Antibody Fv substitutions against a ThiS family protein

The target was a ThiS family protein from unclassified Chloroflexota.

Target sequence: MNVLVEFAGISRVLTGVRDLPFSLEPGTSYRDLIRQLGTRFPALVGQVITPDGDALIPENKIALNGRRMIQESEMDTFPCEGDRLVLMSILAGG

Starting Fv, with heavy chain (HC) and light chain (LC) each numbered sequentially: VH: QVQLVESGGGVVQPGGSLRLSCAASGFTFSKATMHWVRQVPGKGLEWVAIIFDVGDLAYYADSVQGRFTISRDNSKKTLFLRMNSLRAEDTAVYYCAKDDEDTYSIAYWGQGTLVTVSS VL: DIQMTQSPSTLSASVGDRVTITCRASQGVRNEVAWYQQKPGKAPKLLIYKASSLQSGVPSRFSGSGSGTEFTLTITSLQPEDFATYYCQQERTGTTFGQGTKVEIK

Predicted starting complex, target first:
């Protein structure tokens, strides 16, 4: 399954990239994706991703397909083929 | 009760600019996902732009990308649409609209404001 | 860019009729379709969300069905206030409206 992850706000600064395609195993949840992002981009951990690596720090969110935000209660649900996911973070100093 | 009231419509020449406003009440404005949707008189609905509660993230229809800017002022509970480089095909009634937090569908609409682009 | 195509474009009906409007998506949109009613000079009104869920305050004679690429709005006994234009809308990727179906008095 293929998704596109974009980085906005402080996440773009911390990762150094605008976006990155991900090839996910079937059954990969948003929580699993957060773990993979923290592994790939350790600078996100403690700033955007919790120190445990399995959640977003409360002010940070995932936007889905330019339409809505993924809620905390949905983190154990799954993205779909071709989804565009934006990791949004609060701007420093803002 | 959610209320959305658009203003700022009018007649403008091609290539001109206009700023629409939408005054909001009856909900926590700073947490709402907001839209502009337009309708050419006698024609169908066309989505224009979305802005999320994190005010730096916005998306636009291809037909307006690079010309229109959606923005919000949470302290004044006001949504804006700045329209630049206006064209005849931008002539429409412009609606301010709000997502419902539970359904994620556009459940609340203003009355609309008419923009006419004419020489 | 997911296109939504409604049929028919115009429908003539009488009070009491069963009315069916179809919407087809150019790509799969799962159940992420809404239906709206619009009367002349008025803003659109949400009727159905998530393909089949009735919005609060909408009469039970309205129903929606479908998933994937094909969706239907049904009015089981048309009332005088139901003569209007109806739009489907996909909400899977961005959002896109259908071109509308005008329901007129026969």
């Amino acid at each position: 399954m293929n998704v596109l992850v974009e980085f906005a706000g402080i996440s773009r600064v911390l990762t150094g990239v605008r976006d990155l395609p991900f090839s996910l195993e079937p059954g990969t949840s948003y929580r699993d994706l957060i773990r993979q992002l923290g592994t790939r981009f350790p600078a996100l951990v403690g700033q955007v991703i919790t120190p445990d690596g399995d959640a977003l720090i409360p002010e940070n969110k995932i936007a889905l397909n330019g339409r809505r935000m993924i809620q905390e209660s949905e983190m154990d649900t799954f993205p779909c083929e071709g989804d565009r996911l934006v990791l949004m973070s609060i701007l420093a100093g803002g | 009760q959610v209320q959305l009231v658009e203003s700022g419509g009018g007649v403008v020449q091609p290539g001109g600019s206009l700023r629409l406003s939408c005054a909001a009440s009856g909900f926590t404005f700073s947490k709402a996902t907001m839209h502009w949707v337009r309708q050419v008189p006698g024609k169908g609905l066309e989505w224009v732009a979305i802005i999320f509660d994190v005010g730096d993230l916005a998306y636009y229809a291809d037909s307006v990308q690079g010309r229109f800017t959606i923005s919000r002022d949470n302290s004044k509970k006001t949504l804006f649409l700045r329209m630049n480089s206006l064209r005849a095909e931008d002539t429409a009634v412009y609606y301010c609209a709000k997502d419902d937090e539970d359904t994620y569908s556009i459940a609340y609409w203003g009355q609309g404001t008419l923009v006419t682009v004419s020489s | 860019d997911i296109q939504m195509t409604q049929s028919p474009s115009t429908l003539s009906a009488s009070v009491g009729d069963r009315v069916t409007i179809t919407c087809r998506a150019s790509q799969g949109v799962r159940n992420e379709v809404a239906w709206y009613q619009q009367k002349p000079g008025k803003a659109p009104k949400l009727l159905i969300y998530k393909a089949s869920s009735l919005q609060s305050g909408v009469p039970s004679r309205f129903s929606g069905s479908g998933s994937g690429t094909e969706f239907t709005l049904t009015i089981t006994s048309l009332q005088p206030e139901d003569f209007a234009t109806y739009y489907c809308q996909q909400e899977r990727t961005g959002t896109t409206f259908g071109q509308g179906t005008k329901v007129e008095i026969k």

All structures and outcomes here were computed, so they are plausible predictions that no measurement has checked.

Trial 1. HC L57W in CDR-H2, together with HC S105A in CDR-H3, was predicted to impair binding relative to the starting design. The tryptophan kept the leucine's contact with target M88 and also reached target A8, but HC V54 lost target M88 and HC F52 lost target G66. HC 105 only grazed target R67 as either serine or alanine. The bulky indole may have displaced its loop neighbours, although the alanine could have contributed. The starting design remained the current lead.

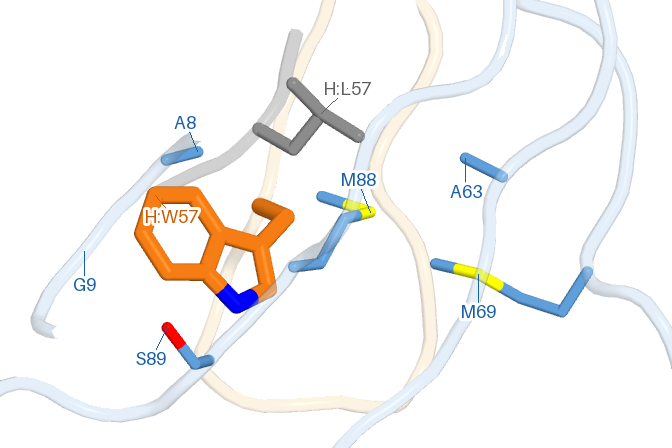
HC L57W near target A8, G9 and M88, with the old side chain in gray, the new one in orange and target residues in blue. Only one of the repeated predictions is pictured each time, with dashes for its possible hydrogen bonds; only those that persist from model to model count as bonds in the text.

Trial 2. Pairing HC D99N in CDR-H3 with LC T95L in CDR-L3 was predicted to be severely damaging. HC D99 had formed a salt bridge with target R67, which LC T95 had lightly brushed. The variant could not be placed reliably on the target, so its contacts were unknown. Asparagine has roughly the shape of aspartate without the charge, making the loss of that ion pair a reasonable suspect.

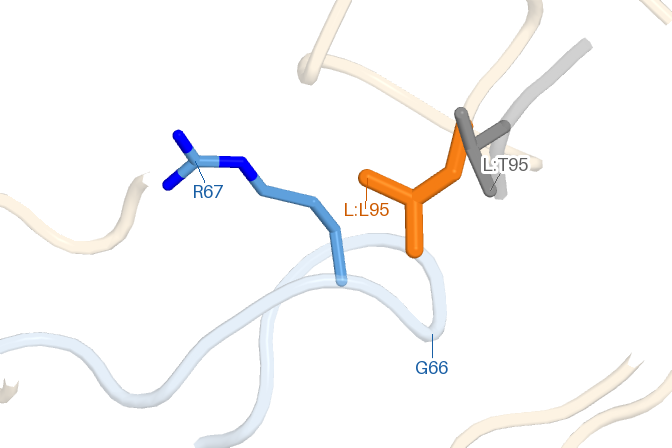
LC T95L beside target G66 and R67.

Trial 3. Two CDR-H2 substitutions, HC I50A and HC Y59F, were predicted to impair binding greatly. The isoleucine had rested against target R67 and the tyrosine against target G66, and no dependable complex emerged once they were replaced. Alanine would leave less nonpolar surface beside the arginine, while phenylalanine would keep the ring and drop the hydroxyl. The first was the larger chemical change, but their effects could not be separated.

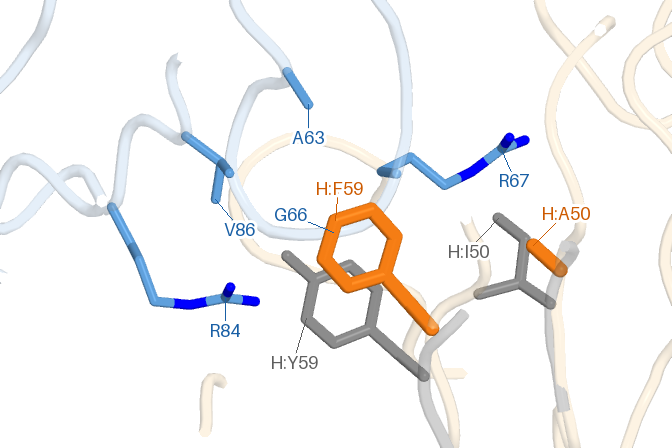
HC Y59F and HC I50A with target A63, G66, R67, R84 and V86.

Trial 4. With HC H35N in CDR-H1 and HC F52S in CDR-H2, the prediction was for badly impaired binding. The histidine had made only a glancing contact with target R67, whereas the phenylalanine had lain across target G66, R67, R68 and M69. The variant's position was uncertain. A small polar serine could hardly cover the same stretch, so losing the ring was the likelier cause.

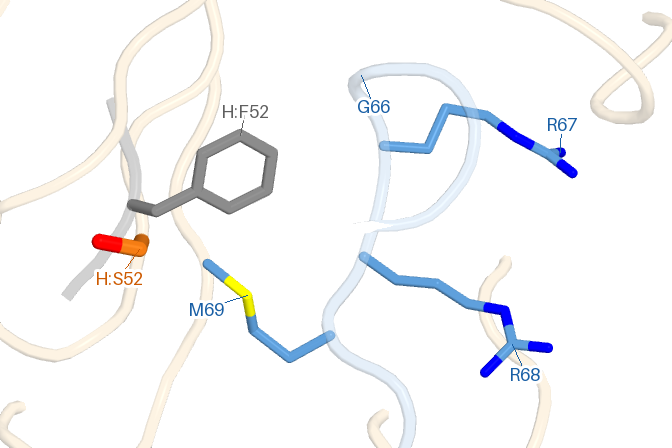
HC F52S alongside target G66, R67, R68 and M69.

Trial 5. HC L57P plus HC Y104I in CDR-H3 was predicted to be tolerated, with little net change. Proline retained the contact with target M88 and added target V86. Isoleucine, like the tyrosine before it, leaned on target R68, and the backbone hydrogen bond to target R67 survived. This suggested that HC 104 did not need an aromatic ring. With no clear gain, neither substitution was kept.

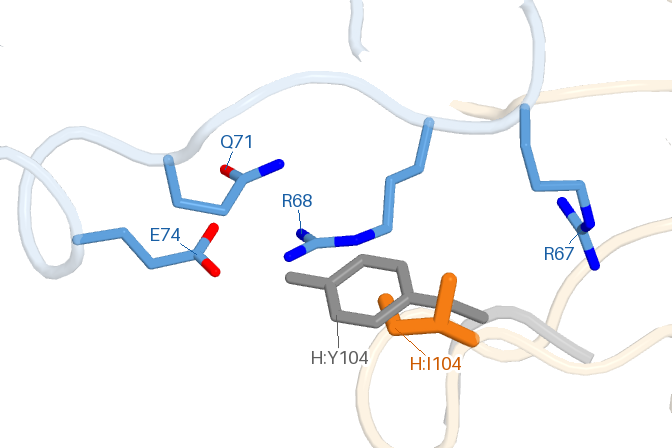
HC Y104I with target R67, R68, Q71 and E74.

Trial 6. The adjacent substitutions HC Y104L and HC S105L were predicted to be highly damaging. In the current lead, this part of CDR-H3 met target R68 and hydrogen bonded through its backbone to target R67. The variant had no trustworthy binding arrangement. Since the similar isoleucine had been tolerated at HC 104, suspicion fell more on HC 105, where leucine might have been too large for the serine's place near target R67.

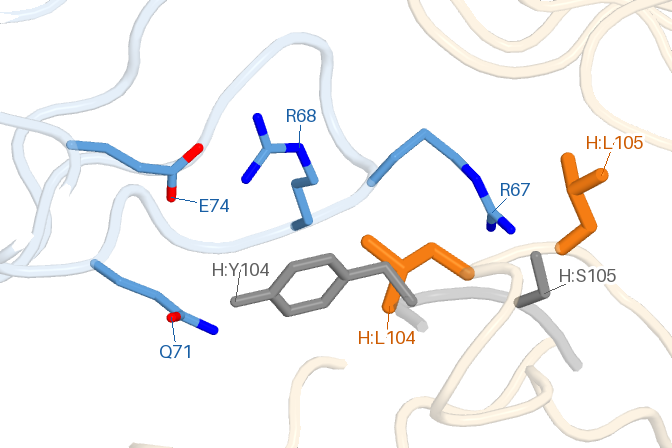
HC Y104L and HC S105L near target R67, R68, Q71 and E74.

Trial 7. In CDR-L3, LC T93L and LC G94A were predicted to impair binding sharply. The threonine had only skimmed target N65, but the glycine had formed a backbone-to-backbone hydrogen bond with it. New contacts could not be assigned with confidence. Glycine allows backbone angles that other residues disfavor, so even a methyl group might have disturbed this loop, though the added leucine could also have been responsible.

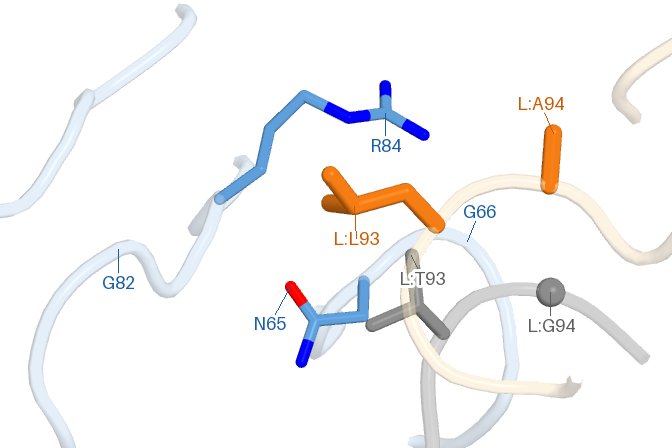
LC G94A and LC T93L with target N65, G66, G82 and R84.

Trial 8. HC Y59T combined with LC G94W was predicted to be very damaging. The original residues had engaged the same target loop, the tyrosine against target G66 and the glycine bonded to the backbone of target N65. No reliable complex was obtained for the variant. Threonine may have been too short to replace the ring, and tryptophan may have been too bulky for such a close approach of two backbones.

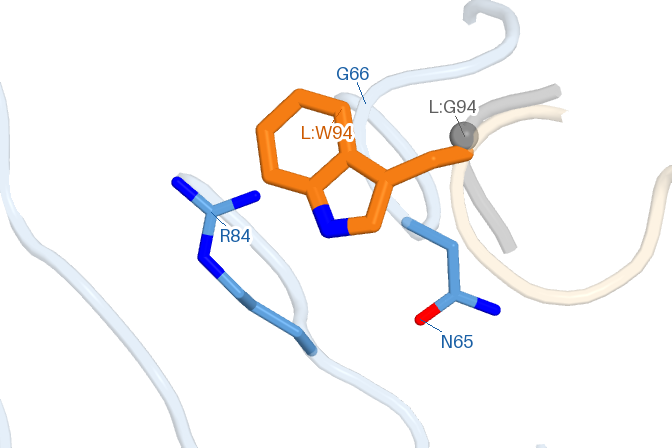
LC G94W next to target N65, G66 and R84.

Trial 9. For HC I50F with LC T95V, binding was predicted to be strongly impaired. Both positions had bordered target R67, the isoleucine closely and the threonine marginally, and the variant's placement was unresolved. Phenylalanine could have crowded the arginine, while valine would keep threonine's shape but remove its hydroxyl. Alongside trial 3, this hinted at a narrow size preference at HC 50, though both trials carried a second substitution.

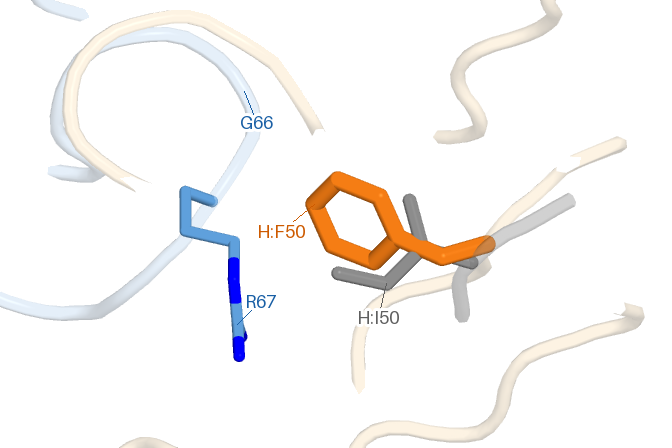
HC I50F beside target G66 and R67.

Trial 10. HC Y59T, this time with HC E101G in CDR-H3, was predicted to impair binding severely. The tyrosine had covered target G66, while the glutamate had no consistent target contact, and the variant gave no credible docked structure. Two poor results sharing HC Y59T pointed toward a need for the tyrosine. Still, glycine might have loosened CDR-H3 without removing any direct contact.

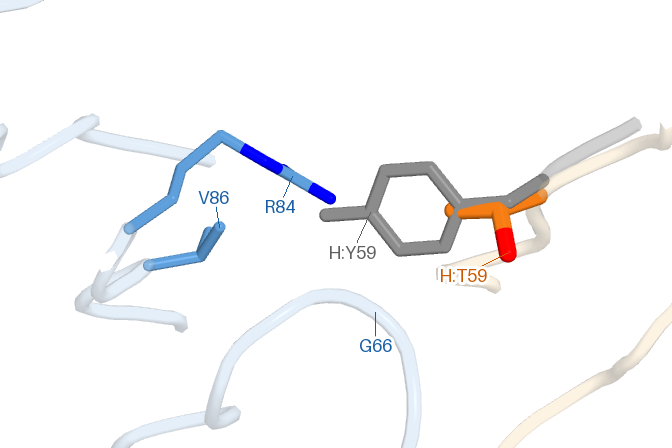
HC Y59T near target G66, R84 and V86.

Trial 11. HC I50L and HC Y59K together were predicted to be damaging. Isoleucine's close contact with target R67 gave way to faint leucine contacts with target G66 and R67. Lysine still lay against target G66, as the tyrosine had, perhaps using its long aliphatic stem. Leucine and isoleucine are the same size, so the looser fit suggested that branching mattered at HC 50, although the new charge at HC 59 may also have cost something.

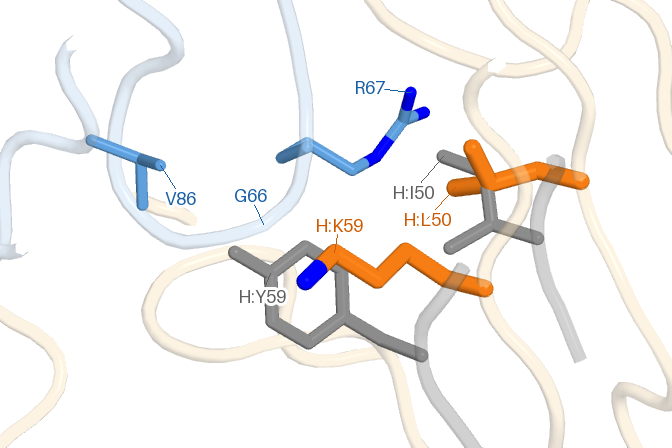
HC Y59K and HC I50L with target G66, R67 and V86.

Trial 12. HC V54L in CDR-H2, made with HC D99N, was predicted to be heavily damaging. The valine had touched target M88 and the aspartate had paired with target R67, but the variant's contacts could not be established. Both trials containing HC D99N had now fared very poorly with different partners. That strengthened the inference that target R67 needed this negative charge, without clearing the larger leucine.

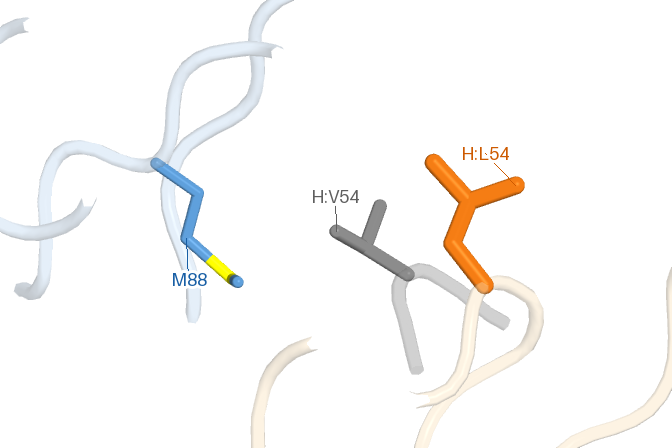
HC V54L and target M88, with the variant laid onto the earlier design's pose.

Trial 13. Two prolines, HC D56P in CDR-H2 and HC Y104P, were predicted to leave binding about unchanged. HC 56 made no persistent target contact before or after. Proline at HC 104 preserved both the contact with target R68 and the backbone hydrogen bond to target R67. Because proline has no amide hydrogen, that bond presumably used the carbonyl oxygen, which any residue can supply. The current lead was retained.

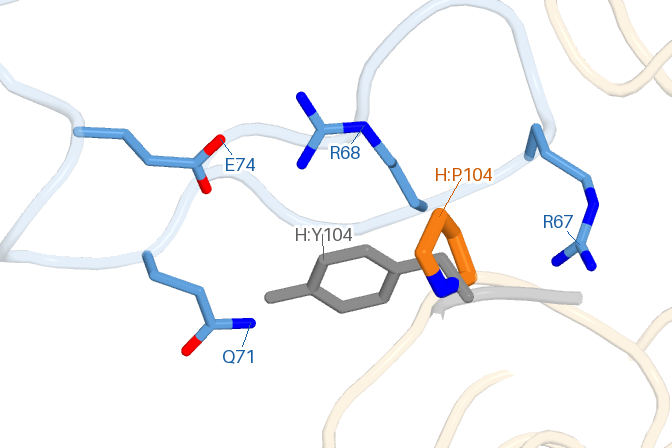
HC Y104P with target R67, R68, Q71 and E74.

Trial 14. HC L57F with HC Y104G was predicted to improve binding. Where leucine had met only target M88, phenylalanine also reached target A8 and G9. Glycine gave up the contact with target R68 but kept the backbone bond to target R67. Nearby, HC F52 and HC Y59 gained contact with target M88, and HC V54 with target M69. The phenyl ring seemed to fill this nonpolar patch without the losses seen around tryptophan, though the glycine may also have helped the Fv settle. Both substitutions were carried into the current lead.

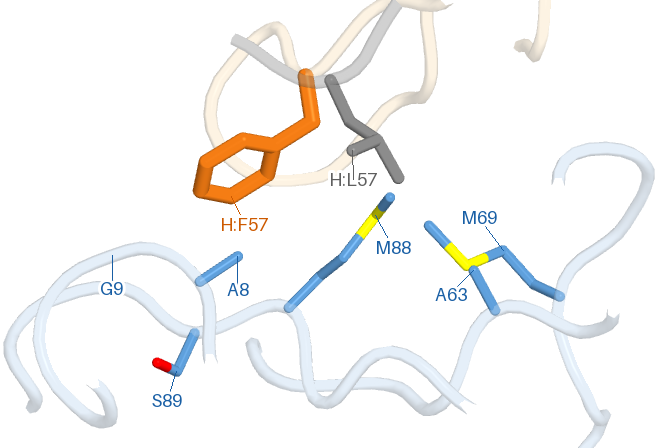
HC L57F among target A8, G9, A63, M69, M88 and S89.

Trial 15. Adding HC G55R in CDR-H2 and LC R30I in CDR-L1 was predicted to impair binding. The new arginine made fuller contact with target I90 than glycine had. However, isoleucine scarcely reached target C80, against which LC R30 had rested, and HC Y59 lost target M88. The gain apparently did not offset these losses, and a short branched residue may have lacked the reach needed at LC 30. Both substitutions were dropped.

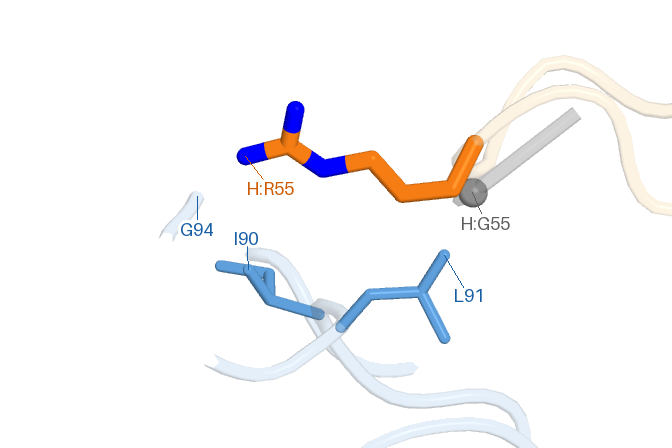
HC G55R near target residues I90, L91 and G94.

Trial 16. HC D53T in CDR-H2 and LC R92Q in CDR-L3 were predicted to be advantageous. Each removed a salt bridge, HC D53's with target K61 and LC R92's with target D83. Threonine instead sat against target M69, and glutamine lightly touched target N65 and D83. HC V54 exchanged target M69 for S89, HC F57 gained target V86, and HC Y59 lost target M88. Exposed ion pairs often contribute little because water competes for them, so a better nonpolar fit may have outweighed their loss. Neither substitution could be credited alone, and both joined the current lead.

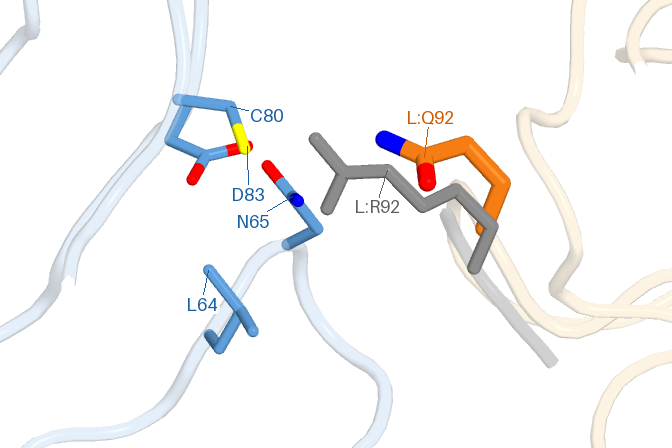
LC R92Q with target L64, N65, C80 and D83.

Trial 17. HC F57D together with HC E101K was predicted to be severely damaging. The phenylalanine had covered target A8, V86 and M88, while the glutamate had just brushed target Q71. The variant could not be positioned with any certainty. Putting a carboxylate against that nonpolar patch was the most plausible problem, although the charge reversal in CDR-H3 might also have been unfavorable near an arginine-bearing site. Neither substitution was adopted.

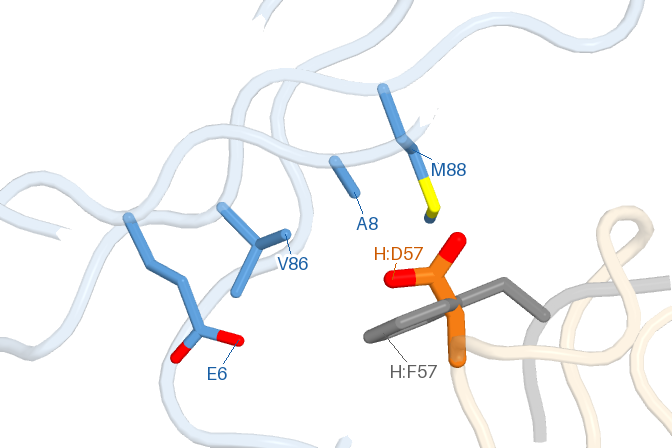
HC F57D near target E6, A8, V86 and M88.

The best design overall came from trial 16 and carried HC D53T, HC L57F, HC Y104G and LC R92Q. It was predicted to bind far better than the starting Fv, and its interface was modelled with confidence.

Final sequences: VH: QVQLVESGGGVVQPGGSLRLSCAASGFTFSKATMHWVRQVPGKGLEWVAIIFTVGDFAYYADSVQGRFTISRDNSKKTLFLRMNSLRAEDTAVYYCAKDDEDTGSIAYWGQGTLVTVSS VL: DIQMTQSPSTLSASVGDRVTITCRASQGVRNEVAWYQQKPGKAPKLLIYKASSLQSGVPSRFSGSGSGTEFTLTITSLQPEDFATYYCQQEQTGTTFGQGTKVEIK

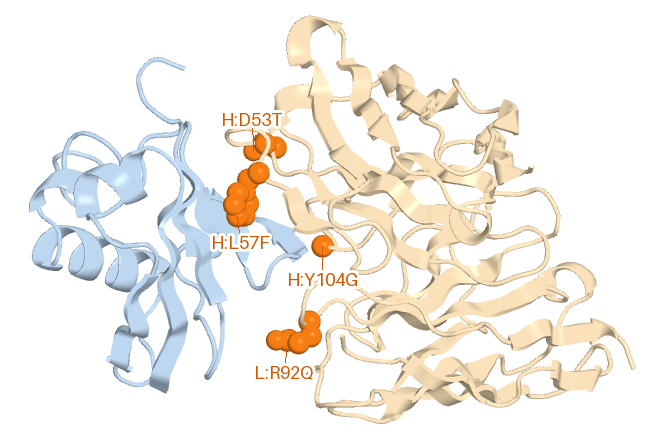
The whole final complex, with the target in pale blue, the binder in pale orange and side chains that differ from the start as orange spheres.

The predictions favored a binder that surrounded target R67. In the final design, HC D99 and LC E91 supplied negative charges, HC I50 and LC T95 lay against the arginine, and the HC 104 backbone hydrogen bonded to it. The side chain at HC 104 appeared dispensable. At the adjoining target loop, the favored residues were tyrosine at HC 59, against target G66, and glycine at LC 94, bonded to the backbone of target N65.

They also favored uncharged, largely nonpolar coverage of the target's strands. HC F52 spanned target A63, G66 through M69, and M88, while HC F57 covered target A8, V86 and M88. The compact HC T53 and HC V54 filled in beside target M69 and M88, respectively. A long, positive side chain suited LC 30, where arginine ended up touching target C80, hydrogen bonding to the backbone of target E81 and pairing with target D83. LC K50 sat close to the like-charged target R68, a possible liability that was never tested.

Since every trial changed two residues, advice on single positions remains an inference. The predictions argued against neutralizing HC D99, reshaping HC I50, removing the ring at HC 52 or HC 59, adding bulk at LC 94 or HC 105, and placing aspartate or tryptophan at HC 57. They favored keeping the acidic partners of target R67 and a close nonpolar fit around target M69 and M88, even at the cost of the original salt bridges from HC 53 and LC 92.